# Fitting a minibinder to CasB, one side chain at a time

How do you cover an oily patch that is fringed with charges? This site on CasB, a CRISPR processing complex protein, mixes leucine, phenylalanine and proline with arginines and acidic groups. A binder has to bury the former while leaving the latter access to water or a polar partner.

The target sequence: MREQEFWSEEAKQKLRAWFCWLDDNRGDRARLRRAETPDDVVLTEPFFNFLRQMPESWARPWNLPIAAMVAAVLAHVKKDEDKDKKDKDKKSFAAQLASPKPGTDRPCMSEMRFQQLQKSRTPDEFFRRLIRAVKLADSHVNIISLADSIRRWMNEYRYGISLKPLDRLAVRWASDYYTSK

The starting minibinder, 74 residues long: SEEERLFRAPKGGDKERSLRILTNLKEFLLEEHKRAVAAYAAAGGDDEELRRRVESLRRKIDKLKRVMTRFLSA

This is the structural model for those sequences.
Amino acid sequence: MREQEFWSEEAKQKLRAWFCWLDDNRGDRARLRRAETPDDVVLTEPFFNFLRQMPESWARPWNLPIAAMVAAVLAHVKKDEDKDKKDKDKKSFAAQLASPKPGTDRPCMSEMRFQQLQKSRTPDEFFRRLIRAVKLADSHVNIISLADSIRRWMNEYRYGISLKPLDRLAVRWASDYYTSK
Amino acid sequence: SEEERLFRAPKGGDKERSLRILTNLKEFLLEEHKRAVAAYAAAGGDDEELRRRVESLRRKIDKLKRVMTRFLSA
């Protein structure tokens, strides 16, 4: 119930709207990009503006760590992946990392780096590696898939992995990375 | 300053929503500070990084209280 409220269709629509809003509010984007950890954004005007644009549940104290990481990471994204396609037709974030670099058949993010990202031990380590992953994808990523990945990673970090294997981030990411070429 | 920027939140219904967000941020920071204090004590009161985190959170909480006081006075 709490999870459905947080990651609703309304939340996804508002997140897309906020992301577009940053193009007209570049000072907010610039300040969010300066964060060295997710904690750095919590008491800032740009994060306050983010929370005001998201559903009320995103400002709940137990959701703030996820909200902070989402805002801080998405500030590094330049363009949302193929916003004209329906969600089911868009590549996931992990599939984008497996996409070939221009002029090569090597993935944007090497298998070794992808495995290191998956094995991040703390939110700060995950945050740093995730921003690197975004940049390797030329900062052109599916922001909904990225935010969903952050949510899943943070929930697993805090509460442990799901008893349902198909809900586990590692399973979903491996499926996306290794089967999309 | 950050205090002044947060104080410029819109009036009316948006003021109430802004106050709820500020209250939620305060609750979050208080819990983080509580955990940081406990971690610092568990490390024997000798971990410099944990000490800086405790101080940083205390400063953020004080700043937020000032913002909220001004917000309520407007």

All structures here are computed, and every binding outcome is inferred from them rather than measured. Each candidate is built on, and compared with, the best design so far, called the reference.

## 1. K63F

Problem: Lys63, in the binder's third helix, rests against target Leu43. How does K63F look for binding?

Solution: Promising: predicted binding improves, and this candidate becomes the reference. Phe63 meets the same leucine, which probably prefers a nonpolar ring to a charged neighbour.

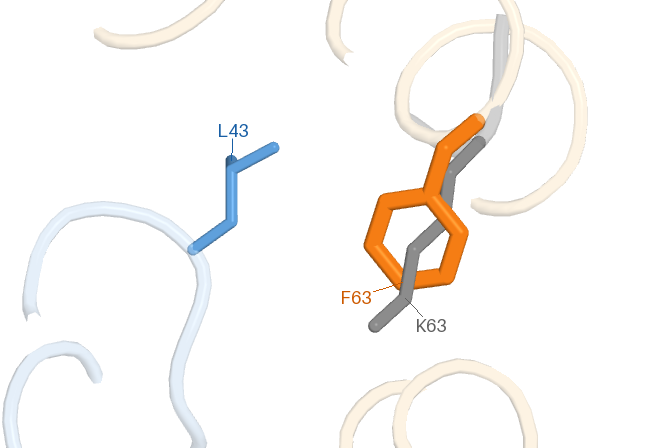
K63F beside target Leu43, with the old side chain gray, the new one orange and the target blue. The close-ups each come from a single predicted structure, whose polar contacts are dashed; only those that persist from model to model count as bonds in the text.

## 2. N24I

Problem: Asn24, in the binder's second helix, hydrogen-bonds to the backbone of target Ala59 and touches both Ala59 and Pro61. Will N24I let the binder engage the target more strongly?

Solution: No, far less strongly in the prediction, so the reference stays. Ile24 contacts target Ala59, Arg60 and Pro61, but the hydrogen bond is gone, and binder Phe63 leaves target Leu43. Either the missing bond or isoleucine's shape could be responsible.

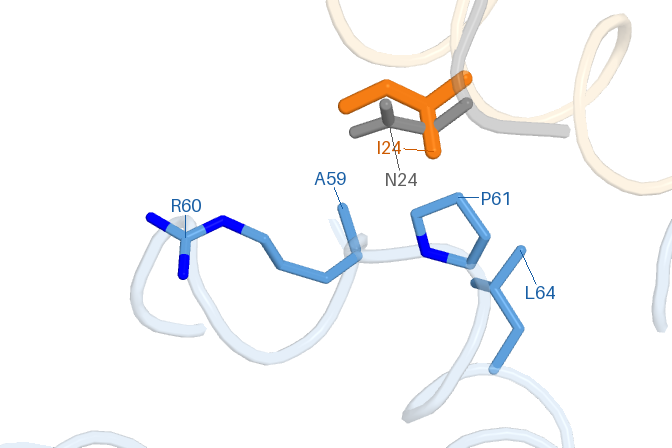
N24I with target Ala59, Arg60, Pro61 and Leu64.

## 3. D14P+E16K

Problem: Binder Asp14, in a loop, grazes target Arg52, while second-helix Glu16 has no lasting target contact. Does D14P+E16K do anything to binding at all?

Solution: Yes, it strengthens predicted binding, and both replacements are kept. Neither new residue holds onto the target, so contacts don't explain the gain. A stiffer loop or the shift in charge might contribute.

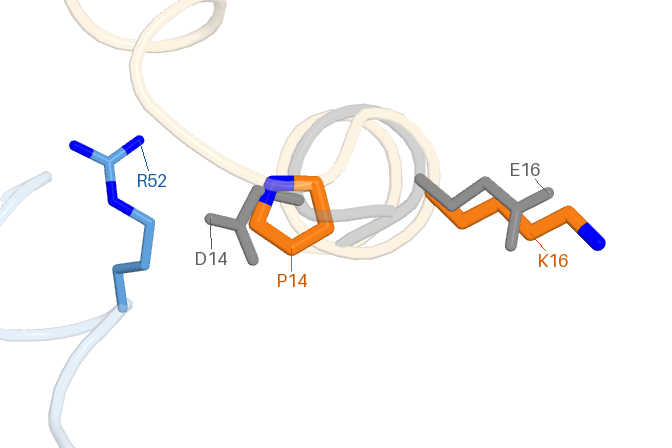
D14P+E16K, shown with target Arg52.

## 4. L29R

Problem: Leu29, in the binder's second helix, lies against target Leu43. Is L29R likely to be harmful to binding?

Solution: Yes, it is predicted to be harmful and is dropped. Arg29 touches target Val42 and forms a salt bridge with target Asp39. That aspartate also gains binder Lys60 as a partner but loses binder Arg53. Target Leu43 loses contact with binder positions 29 and 63, suggesting that the new ion pairs cannot repay the lost hydrophobic cover.

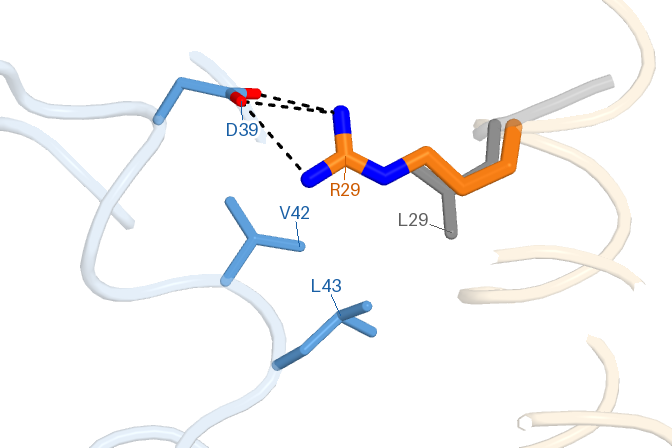
L29R with target Asp39, Val42 and Leu43.

## 5. R17Y+L29Y

Problem: Arg17, in the binder's second helix, hydrogen-bonds to the target backbone at Leu51, Arg52 and Met54, and leans on Arg52 and Glu56. Binder Leu29 touches target Leu43. What happens to binding when the binder carries R17Y+L29Y?

Solution: Binding is expected to deteriorate, so neither replacement stays. Tyr17 still touches target Arg52 but bonds only to Leu51. Tyr29 hydrogen-bonds to target Asp39 and contacts Val42 and Leu43, while binder Phe28 loses target Val42. The lost backbone bonds are a plausible cost, though either tyrosine could be at fault.

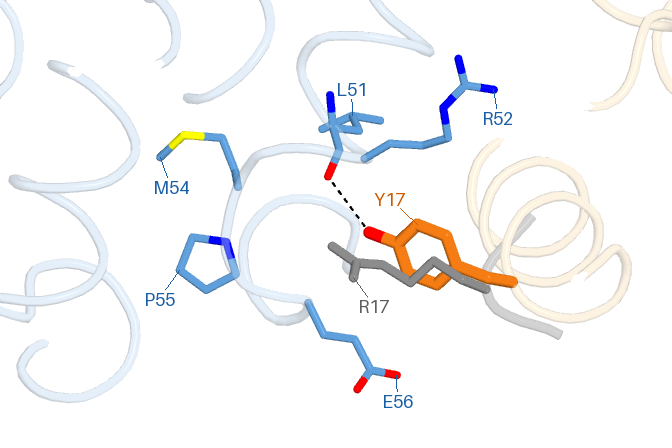
R17Y with target Leu51, Arg52, Met54, Pro55 and Glu56.

## 6. G13W+E27M

Problem: The binder's loop residue Gly13 brushes target Arg52, and its second-helix Glu27 sits against target Pro61. How does G13W+E27M look for binding?

Solution: Very poor; modelled binding deteriorates sharply, and the reference stands. Trp13 settles against target Arg52 and Met27 keeps the proline contact, but binder Ala9, Arg17 and Ser18 lose interactions with target Arg52, Glu56 and Phe48, respectively. Replacing flexible glycine may distort the loop, although this pair cannot isolate that effect.

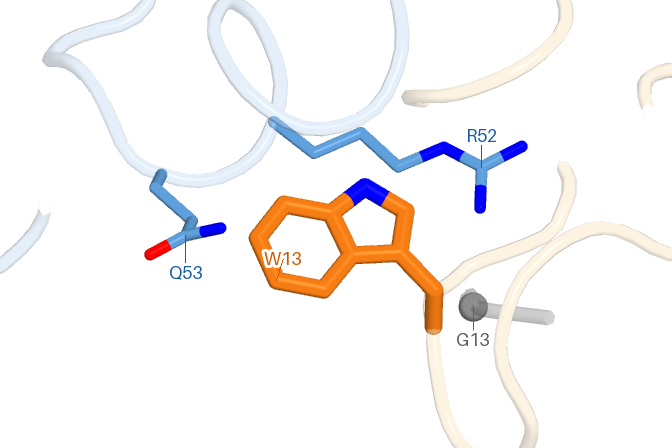
G13W with target Arg52 and Gln53.

## 7. R17L

Problem: Binder Arg17 donates hydrogen bonds to the backbone of target Leu51, Arg52 and Met54. Will R17L let the binder engage the target more strongly?

Solution: No, less strongly, as computed, so arginine stays. Leu17 touches target Phe48 instead, and contacts along the binder's first helix rearrange. Leucine's side chain cannot donate hydrogen bonds, which probably accounts for the loss.

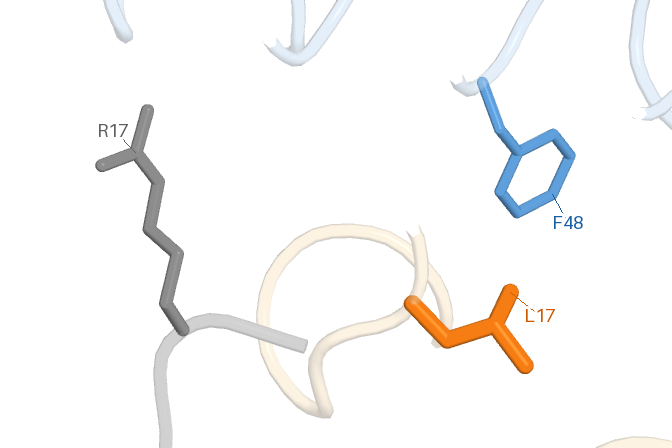
R17L with target Phe48, the old binder overlaid on the new pose.

## 8. E27H+L29F

Problem: Binder Glu27 and Leu29 contact target Pro61 and Leu43, respectively. Does E27H+L29F do anything to binding at all?

Solution: Yes, it weakens predicted binding, and the candidate is set aside. His27 only skims the proline. Phe29 reaches target Val42 as well as Leu43, while binder Phe28 again loses that valine. A ring at position 29 may crowd its neighbour, but the histidine could also matter.

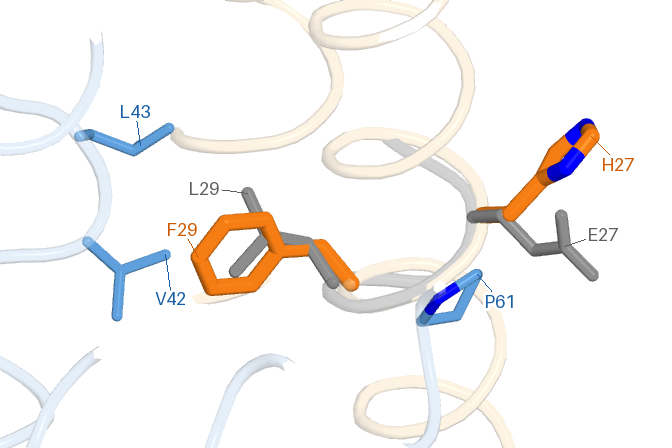
E27H+L29F with target Val42, Leu43 and Pro61.

## 9. P10A

Problem: Pro10, in the binder's first helix, rests on target Phe48. Is P10A likely to be harmful to binding?

Solution: No, it is predicted to be beneficial and joins the reference. Ala10 touches the same ring, so the gain may come from the backbone: alanine generally suits a helix better than proline does.

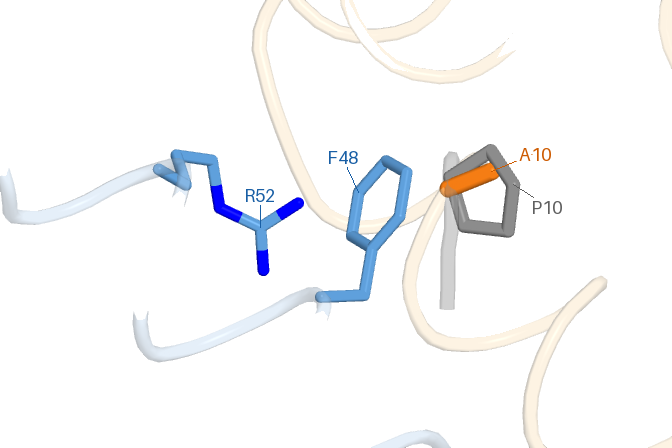
P10A with target Phe48 and Arg52.

## 10. E2Q

Problem: Glu2, in the binder's first helix, forms a salt bridge with target Arg31. What happens to binding when the binder carries E2Q?

Solution: Binding is expected to stay level, and the reference keeps glutamate. Gln2 gives up the bridge and just brushes target Leu43 and Thr44, while binder Arg5 comes near the like-charged target Arg31. The bridge seems to add little, perhaps because water competes for both charges.

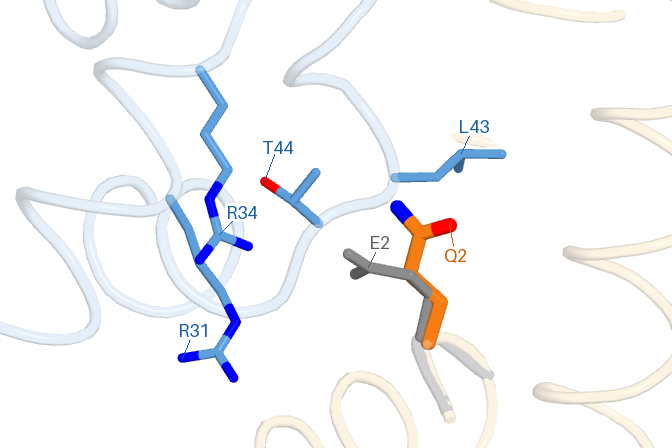
E2Q with target Arg31, Arg34, Leu43 and Thr44.

## 11. E2W+F28T

Problem: Binder Glu2 pairs with target Arg31, and second-helix Phe28 nestles among target Val42, Pro61, Leu64 and Pro65. How does E2W+F28T look for binding?

Solution: Poor; predicted binding deteriorates, and both replacements are discarded. Trp2 hardly reaches the arginine, and Thr28 retains only target Leu64. Since E2Q tolerates losing the bridge, the missing Phe28 ring is the likelier cause, though tryptophan may carry its own cost.

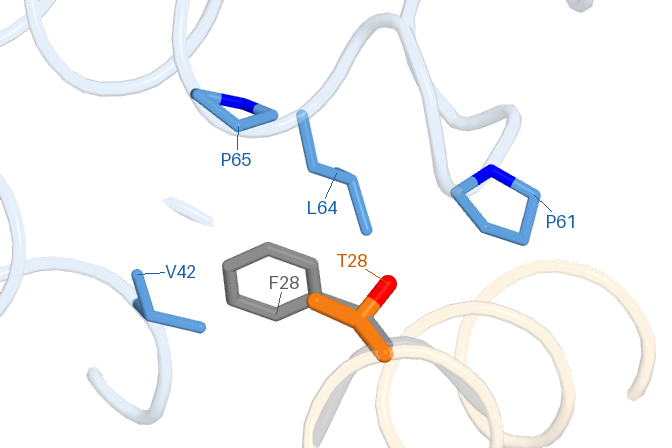
F28T with target Val42, Pro61, Leu64 and Pro65.

## 12. N24L

Problem: Binder Asn24 touches target Ala59 and Pro61, hydrogen-bonding to the alanine's backbone. Will N24L let the binder engage the target more strongly?

Solution: No, about as strongly in the model, so asparagine remains. Leu24 touches target Ala59 without the bond; binder Arg20 gains packing against target Glu56, and binder Glu27 leaves target Pro61. The bond thus looks dispensable. The trouble with N24I more likely comes from isoleucine's branching right beside the backbone.

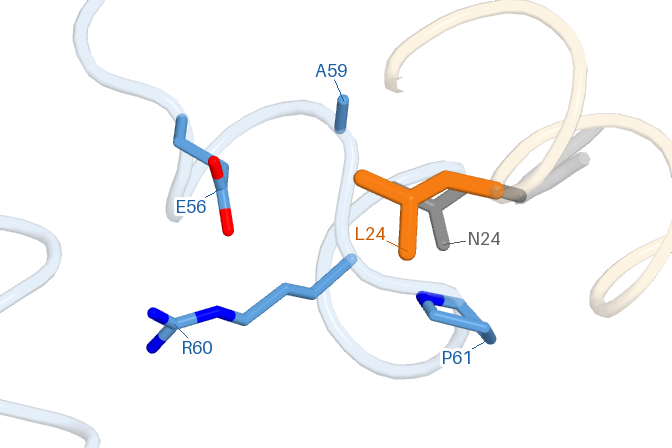
N24L with target Glu56, Ala59, Arg60 and Pro61.

## 13. R53S

Problem: Arg53, in the binder's third helix, makes a salt bridge with target Asp39. Does R53S do anything to binding at all?

Solution: Not really, it's predicted to be neutral and is not adopted. Ser53 makes no stable target contact, so this bridge also appears to contribute little.

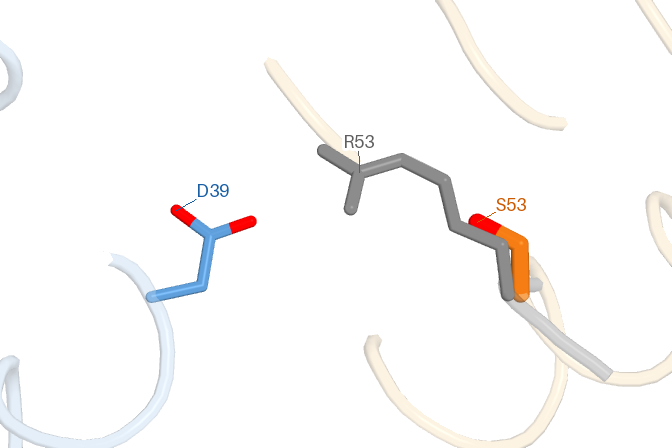
R53S with target Asp39.

## 14. A10I

Problem: Binder Ala10 lies against target Phe48. Is A10I likely to be harmful to binding?

Solution: No, the prediction is neutral, and alanine stays. Ile10 meets the same ring with no evident benefit from its bulk, consistent with P10A helping by removing proline.

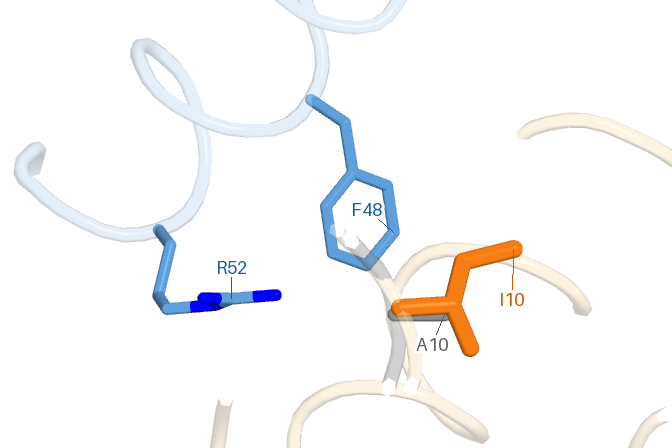
A10I with target Phe48 and Arg52.

## 15. L6Y+A10Y

Problem: In the binder's first helix, Leu6 touches target Leu43 and Phe48, and Ala10 shares that phenylalanine. What happens to binding when the binder carries L6Y+A10Y?

Solution: Computed binding deteriorates, leaving the reference unchanged. Tyr6 adds target Thr44 and Glu45 to its contacts, and Tyr10 keeps target Phe48. Contacts alone don't explain the decline; two large rings with polar tips may fit awkwardly here.

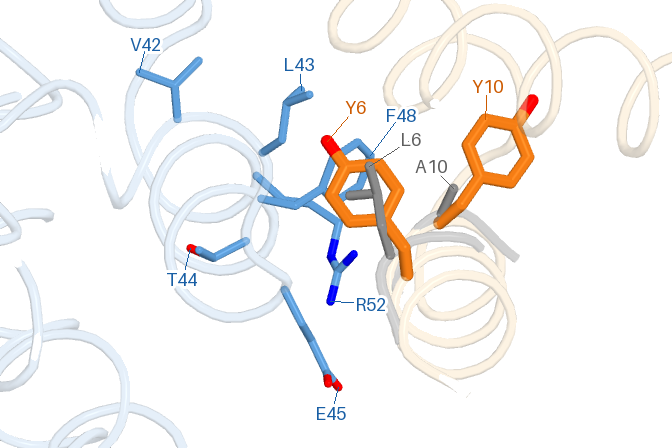
L6Y+A10Y with target Leu43, Thr44, Glu45 and Phe48 among the residues drawn.

## What CasB wants from a binder

The best design carries P10A+D14P+E16K+K63F and is predicted to bind far better than the start, with a confidently modelled interface.

Its sequence: SEEERLFRAAKGGPKKRSLRILTNLKEFLLEEHKRAVAAYAAAGGDDEELRRRVESLRRKIDFLKRVMTRFLSA

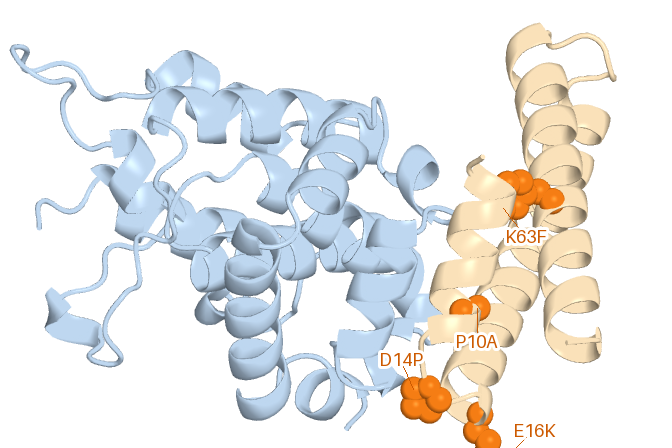
The final complex, with the target pale blue, the binder pale orange and the changed side chains as orange spheres.

The predictions favor hydrophobic cover for target Leu43, from binder Leu6, Leu29, Phe63 and Leu64, and for target Phe48, from binder Leu6, Ala10, Ile21 and Leu22. They also favor arginine at binder position 17 to hydrogen-bond to the target backbone, and probably a large nonpolar ring at 28. Alanine or isoleucine serves at 10, and Pro14 with Lys16 helps without steady target contact. The salt bridges from binder positions 2 and 53 each look optional, and position 24 accepts asparagine or leucine.

In the binder, the predictions argue against isoleucine at 24, leucine at 17 and arginine at 29. Aromatic replacements at 6, 10, 13, 17 and 29 also deserve caution, though each fares badly only as part of a pair, so its own effect remains uncertain.